# A minibinder against a PQQ-dependent sugar dehydrogenase

A tryptophan sits among strand-borne leucines and a valine on this PQQ-dependent sugar dehydrogenase from Pseudomonadota, forming a hydrophobic patch beside a strand with an available backbone edge. All structures and binding outcomes described here were computed, not measured.

Target sequence: MPADNPFVDNSNDIAAQFWSIGHRNVLGMAFDEKGRLWAHEMGPRGGDEFNLIEKGHNYGWPIVSNGRNYTGTDIPDHETRPEFTPPKISWTPVISPSSMSIYNAGKYNDFPAWQGNALISGLSSKALIVVDFDENSRATERYRYDMGERIRSVLNVDGQVWVLEDGNASRLLQLIPQ

Starting binder: QDDDDPGFSTITFTLDDLAKGSDRSVSSSSGGYTFKRMSPEDRSRLRRVLRQLRRQNPDNEELREALRKFLEALQ

The two are predicted to dock like this:
């Protein structure tokens, strides 16, 4: 299918699985400024992944993963089977990603350093993770902020950043630049 | 971290504070807000944030209900 696959507009793990295969548990997707589709996925024990989603690619689950089975036994690492598409970032220990937003200035430009970066909320990592992309489809974790609590959601609204903590007494936070 | 790493502080909103209502008799210098002190623009922005959070979490019924209560308290 061409790059305008209508399932991408609905943003869910089913659409990603239909377009490509070998995914375990896609939790968030977003287009970057260049129109490239990125997704984060939970691995089992370790091996949370950040993938560039490309039509017809097989990302290797359950045959390869940079994580381990929940029993602690090994799964072959991605490098052992180069026919499968490896993640652009693999997190061991896990971050437990829950939400993602691409930062773009709008009416406000609170975090110009984050322009074009992915903001990823982490549950078990209790973190806000900032991922940079380059023109060669490489992804790099630039910053990781210890939030002290599990983070369920992250939003960019007109260039202001909001996060929602996970838990019974849910706190909604606006990040204020210093 | 590199030299361009931004720092930030936070402004916190809780459902309990919203549900209890607010009194405008005390100003906070810590960046806290009550609804009676919010400008109409700030209130509209918070409402939009809450709606976007609900849209982004379609399968989390507990969260969606909490956010709905936030929206009701904000009106």
């Amino acid at each position: 299918m061409p790059a305008d696959n209508p399932f991408v507009d609905n943003s869910n793990d089913i659409a990603a699985q239909f377009w490509s295969i070998g995914h375990r548990n896609v939790l968030g997707m977003a287009f970057d400024e260049k129109g490239r589709l990125w997704a984060h996925e939970m691995g089992p024990r370790g091996g949370d992944e950040f993938n560039l989603i490309e039509k017809g690619h097989n990302y290797g689950w359950p045959i390869v993963s940079n994580g381990r089975n929940y029993t602690g036994t090994d799964i072959p690492d991605h490098e052992t089977r180069p026919e499968f598409t490896p993640p652009k970032i693999s997190w061991t220990p896990v971050i437990s990603p829950s939400s993602m937003s691409i930062y773009n200035a709008g009416k406000y430009n609170d975090f110009p350093a984050w322009q074009g970066n992915a903001l990823i909320s982490g549950l078990s990592s209790k973190a806000l993770i900032v991922v940079d992309f380059d023109e060669n489809s490489r992804a790099t974790e630039r910053y990781r902020y210890d939030m002290g609590e599990r983070i369920r959601s992250v939003l960019n609204v007109d260039g202001q950043v909001w996060v929602l903590e996970d838990g019974n007494a849910s706190r909604l936070l606006q990040l204020i630049p210093q | 971290q590199d030299d361009d790493d931004p720092g930030f502080s936070t402004i916190t909103f809780t459902l309990d504070d919203l549900a209890k209502g607010s009194d405008r008799s005390v100003s906070s210098s810590s960046g806290g807000y009550t609804f009676k002190r919010m400008s109409p623009e700030d209130r509209s922005r918070l409402r939009r944030v809450l709606r976007q959070l609900r849209r982004q979490n379609p399968d989390n019924e507990e969260l969606r209900e909490a956010l709905r209560k936030f929206l009701e308290a904000l009106q």

Residues numbered above 100 belong to the target, and all others to the 75-residue binder. Initially, binder residues 9 to 13 paired with the target strand from L172 to I176, and F13 rested on the tryptophan, W162. The binder's opening loop lay along Y143 and Y145, while its second helix ran from Y108 to L155. Each variant was made from, and compared with, the best design so far.

## D to R at position 5 and Q to I at position 52

Predicted binding was stronger, and both mutations were kept. Like the aspartate, R5 lay against Y143 and Y145, but it hydrogen-bonded to the R144 backbone instead of the tyrosines. I52 gave L155 a fully nonpolar partner. Elsewhere, L15 gained a backbone hydrogen bond with S170 and L53 reached L172, while N57 lost its bond to S153. Neither mutation could be credited alone.

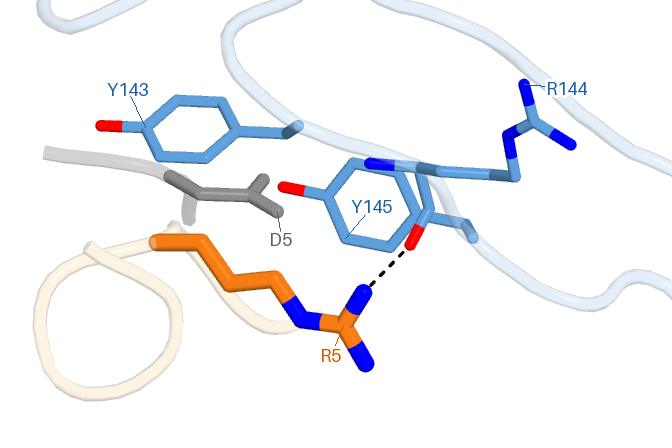
D to R at position 5 beside target Y143, R144 and Y145, with the old side chain gray, the new one orange and the target's residues blue. In every panel, a dashed line is a polar contact in that particular model; the discussion ignores those that don't recur across predictions.

## F to Y at position 13

Predicted affinity was essentially unchanged, so F13 stayed. Tyrosine preserved the contact with W162 and the backbone bond to L172, though it no longer packed against that leucine. The added hydroxyl brought no evident benefit.

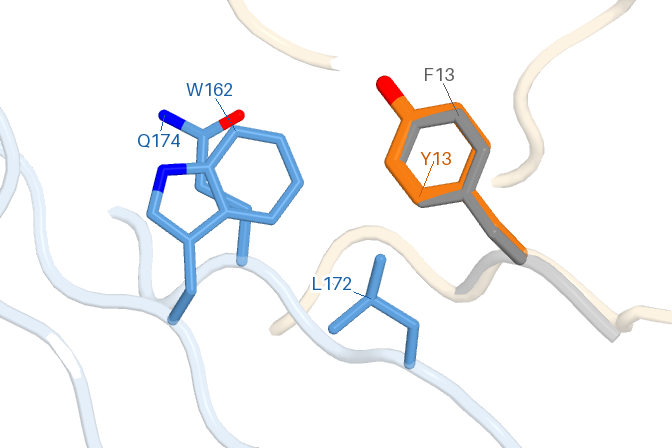
F to Y at position 13, with target W162, L172 and Q174.

## G to R at position 7 and N to F at position 57

The predicted effect was neutral, and neither mutation was retained. R7 added side-chain packing to the existing backbone bond with Q178, and F57 settled against R152 and S153, which asparagine had only grazed. L15, however, lost its bond to S170.

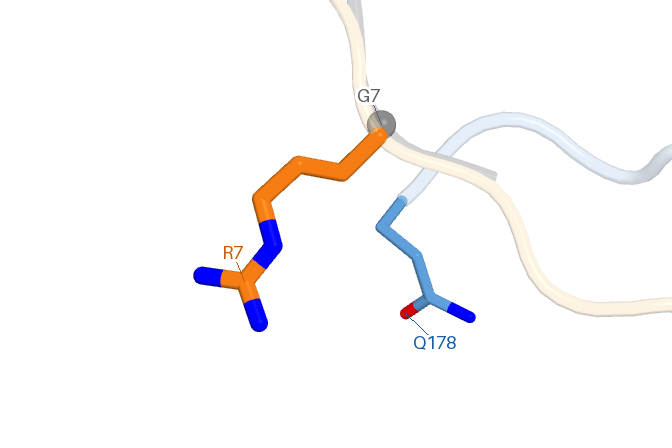
G to R at position 7, with target Q178.

## T to L at position 12 and V to I at position 49

The modelled interface deteriorated, and the pair was dropped. L12 reached L173 as well as R171. In the second helix, I49 gained L155 but gave up L172. L53 also lost L172, and the L15 bond to S170 disappeared. The extra bulk may have disturbed the fit around L172.

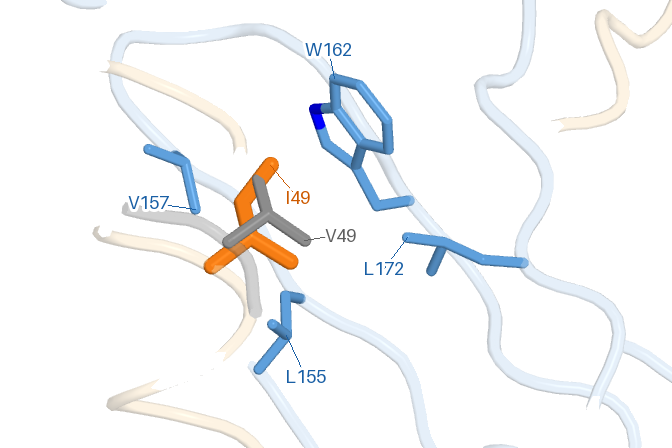
V to I at position 49, with target L155, V157, W162 and L172.

## R to Y at position 5

Predicted binding held level, leaving R5 in place. Tyrosine reproduced both the packing against Y143 and Y145 and the hydrogen bond to the R144 backbone, suggesting that this loop position did not require a positive charge.

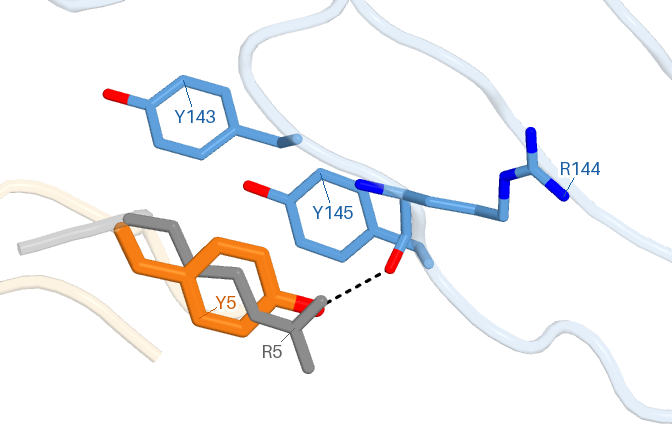
R to Y at position 5, with target Y143, R144 and Y145.

## I to M at position 11 and Q to F at position 56

Predicted affinity decreased sharply, and the variant was discarded. M11 kept the backbone bond to Q174 and the contact with I176, while F56 pressed on L155, which glutamine had scarcely reached. Yet F13 and L53 both lost L172, and L15 lost its bond to S170. Either mutation could have unsettled that region.

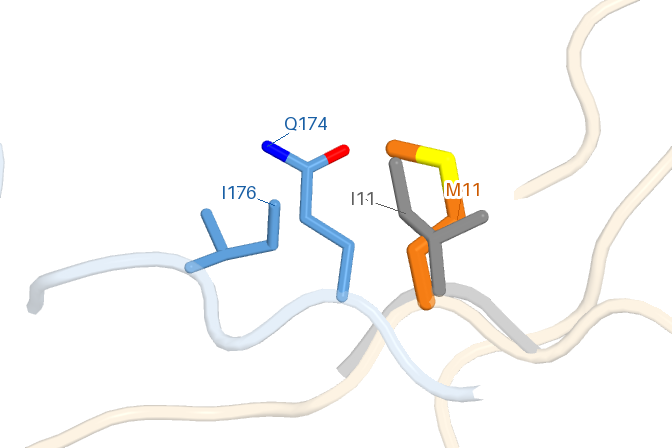
I to M at position 11, with target Q174 and I176.

## D to P at position 4 and R to L at position 45

The pair was computed to be neutral and was not adopted. In the helix, L45 gave up arginine's hydrogen bonds to Y108 and Q160 and packed against Q160 and W162. In the loop, P4 made a backbone hydrogen bond to Y143 and D3 formed a salt bridge with R142, while P6 lost A113. Gains and losses may have cancelled.

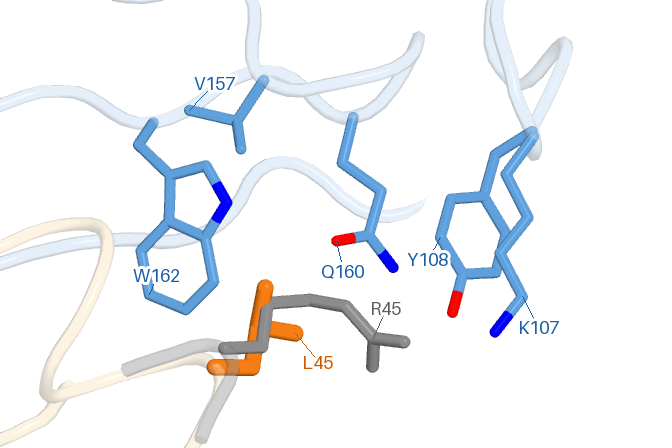
R to L at position 45, with target K107, Y108, V157, Q160 and W162.

## F to Q at position 13 and R to L at position 45

Predicted binding was much weaker, so both were set aside. Q13 kept its backbone bond and touched W162 but lost the packing on L172, and L15 lost its bond to S170. L45 again traded hydrogen bonds for packing. Because L45 had been tolerated alongside P4, glutamine was the likelier cause. Tyrosine at 13 had lost the same L172 packing harmlessly, which pointed to the aromatic ring on W162 as the important feature.

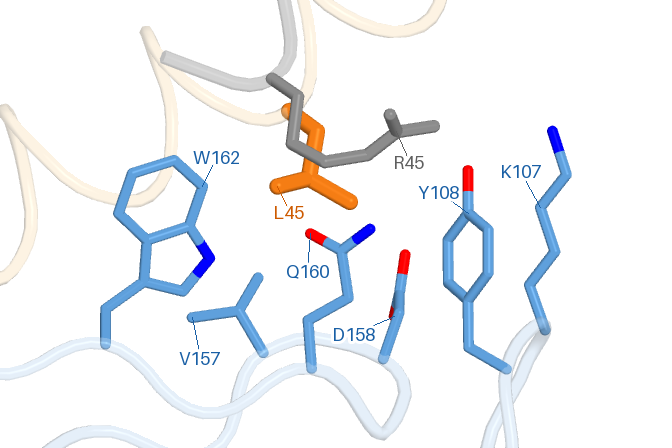
R to L at position 45, with target K107, Y108, V157, D158, Q160 and W162.

## R to N at position 45

The modelled interface improved, and this variant became the best design so far. Asparagine retained the hydrogen bonds to Y108 and Q160 and the packing on Y108, shedding only the packing on Q160. A short, neutral amide may have supplied these bonds without immobilizing a long chain or holding positive charge near K107.

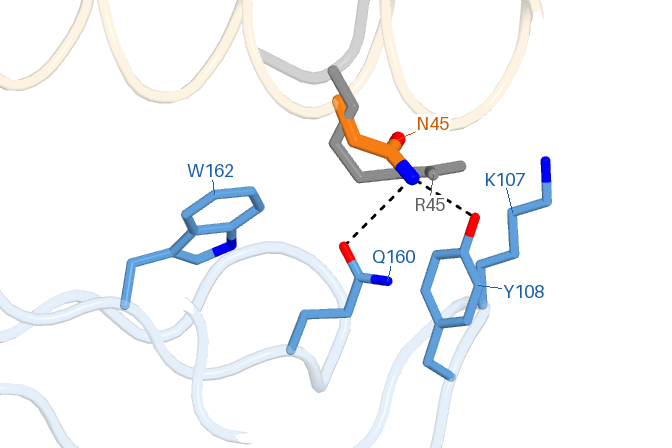
R to N at position 45, with target K107, Y108, Q160 and W162.

## T to V at position 12 and E to R at position 62

Predicted affinity barely moved, and the pair was left out. V12 lay against R171 as threonine had, and L15 gained contact with L172. Position 62, in the third helix, only brushed N168 with either charge.

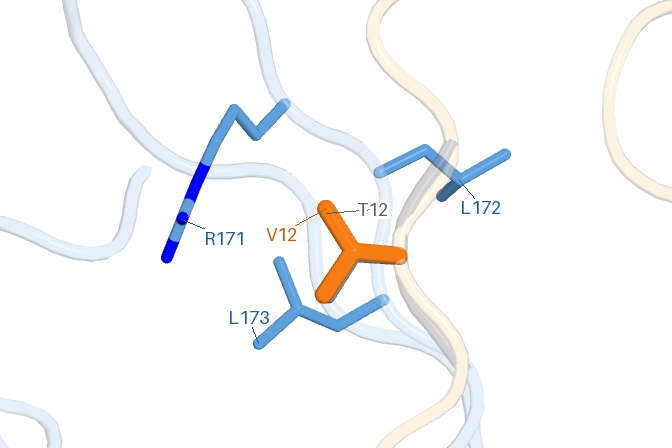
T to V at position 12, with target R171, L172 and L173.

## T to I at position 10

No appreciable change in binding was predicted, so T10 remained. Isoleucine covered L173 as threonine had, and T12 also reached that leucine. Both side chains are β-branched and suit a strand, which may explain the tie.

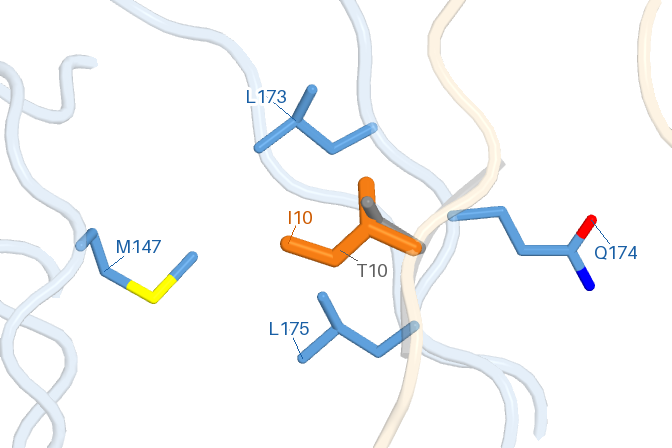
T to I at position 10, with target M147, L173, Q174 and L175.

## G to R at position 7 and L to A at position 46

The predicted effect was positive, and both mutations were carried forward. R7 again packed against Q178 while keeping the backbone bond, and the small A46 nearly withdrew from W162. Leucine at 46 thus appeared dispensable. R7 had brought no net gain alongside F57, so the source of the improvement remained uncertain.

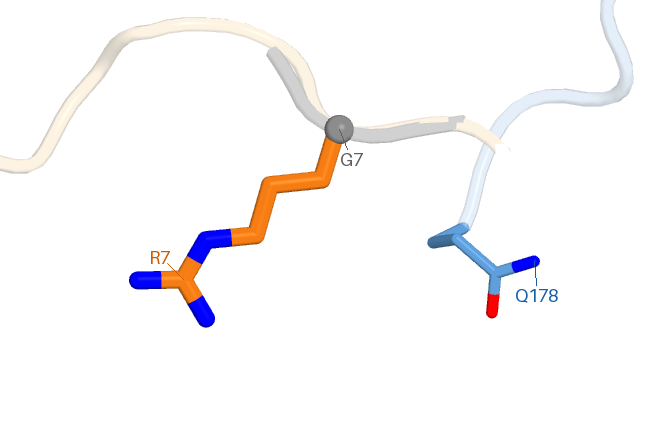
G to R at position 7, with target Q178.

## L to N at position 63

This mutation was computed to be strongly unfavorable and was rejected. Leucine in the third helix had touched only L164. Asparagine added R152, D166 and G167 and hydrogen-bonded to the E165 and G167 backbone, while V49 lost L172. The new polar contacts probably could not replace hydrophobic packing against L164 or within the binder.

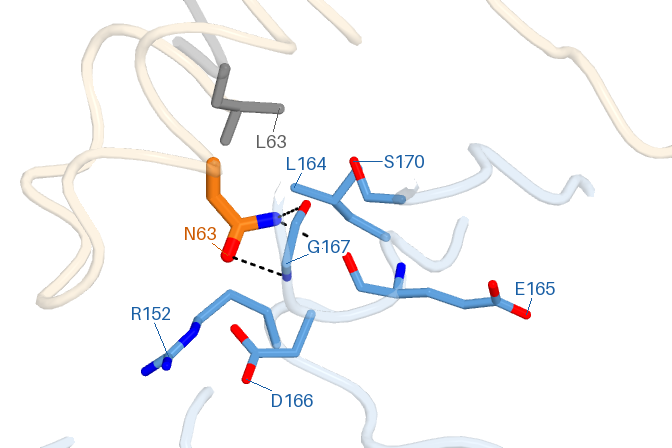
L to N at position 63, with target R152, L164, E165, D166, G167 and S170.

## T to V at position 12 and L to F at position 67

Predicted affinity fell steeply, and neither mutation was kept. V12 added L173 to its R171 contact, while I52 lost V157. Position 67 had no stable target contact before or after, so any harm from its larger ring was presumably indirect, perhaps through the binder's own packing.

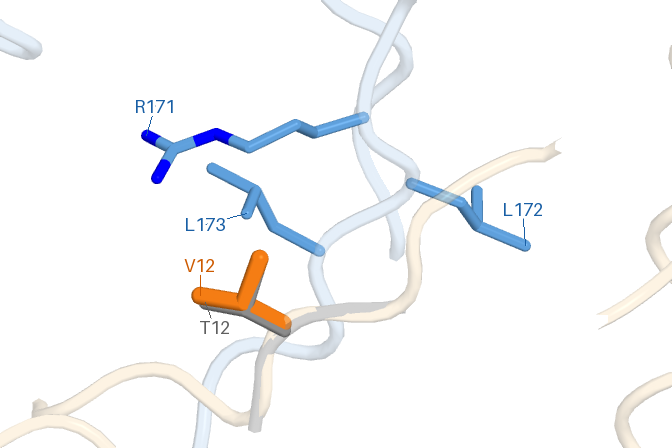
T to V at position 12, with target R171, L172 and L173.

## T to V at position 12

Alone, this mutation weakened predicted binding, so threonine stayed. Valine still lay against R171, and no lost contact explained the decline. Threonine's hydroxyl may suit that charged neighbor, although valine had been tolerated alongside R62 in an earlier background. The steeper fall with F67 suggested that the ring had done additional harm.

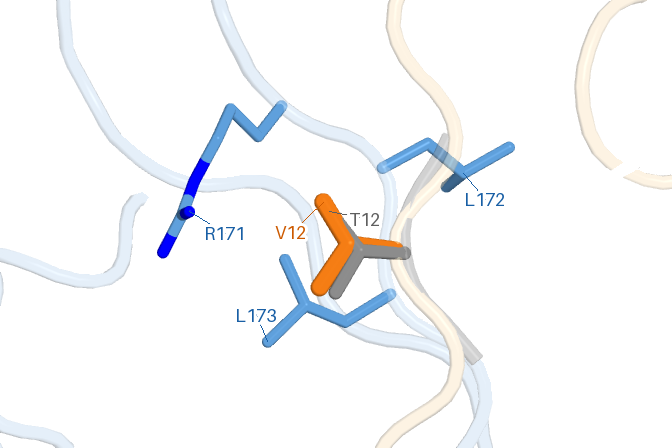
T to V at position 12, with target R171, L172 and L173.

## D to P at position 3 and T to V at position 12

The predicted effect was negative, and the variant was dropped. Neither residue at loop position 3 engaged the target steadily, though D2 gained a hydrogen bond to Y143. V12 remained on R171, and the outcome resembled that of valine alone.

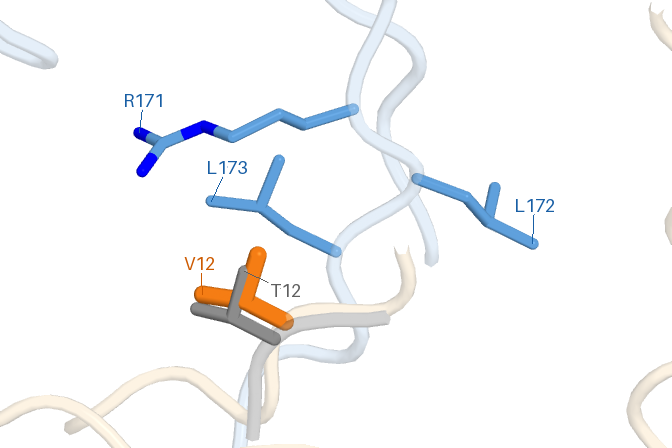
T to V at position 12, with target R171, L172 and L173.

## Y to E at position 33 and E to R at position 62

The pair was computed to be unfavorable and was not kept. Loop position 33 had no lasting target contact in either form, and R62 merely grazed N168. R7 lost its packing on Q178 while S9 gained it. These small shifts did not explain the result.

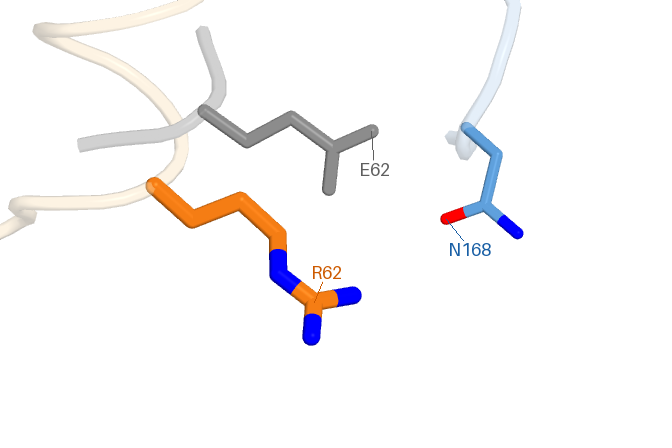
E to R at position 62, with target N168.

## The final design and what the target favors

The best design overall carried D to R at position 5, G to R at 7, R to N at 45, L to A at 46 and Q to I at 52. Its predicted binding was much stronger than the starting binder's, and its interface was modelled with confidence.

Final binder: QDDDRPRFSTITFTLDDLAKGSDRSVSSSSGGYTFKRMSPEDRSNARRVLRILRRQNPDNEELREALRKFLEALQ

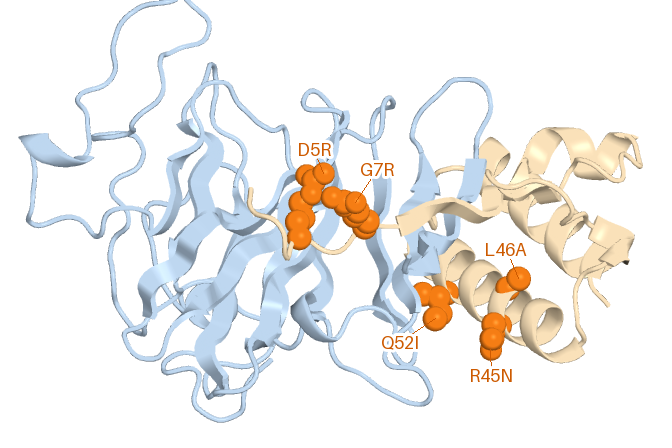
The final complex, with the target pale blue, the binder pale orange and side chains that differ from the start as orange spheres.

The predictions favored backbone pairing from binder positions 7 to 15 along target Q178 to S170, with an aromatic ring at 13 on W162. Arginine or tyrosine at 5 suited Y143 and Y145, threonine or isoleucine served at 10, and threonine was preferred at 12. F8, never varied, lay among F111, W114, Y145, M147 and L175.

On the helices, the favored arrangement placed aliphatic residues at 49, 52, 53 and 63 over L155, V157, W162, L164 and L172, with alanine sufficient at 46. Its polar rim had asparagine at 45 against Y108, flanked by salt bridges from E41 to K107 and from R48 to D158.

The predictions argued against polar amides at 63 and probably 13, and against changes that loosened packing around L172. They also cautioned against assuming that positions away from the target, such as 33 and 67, were free to change.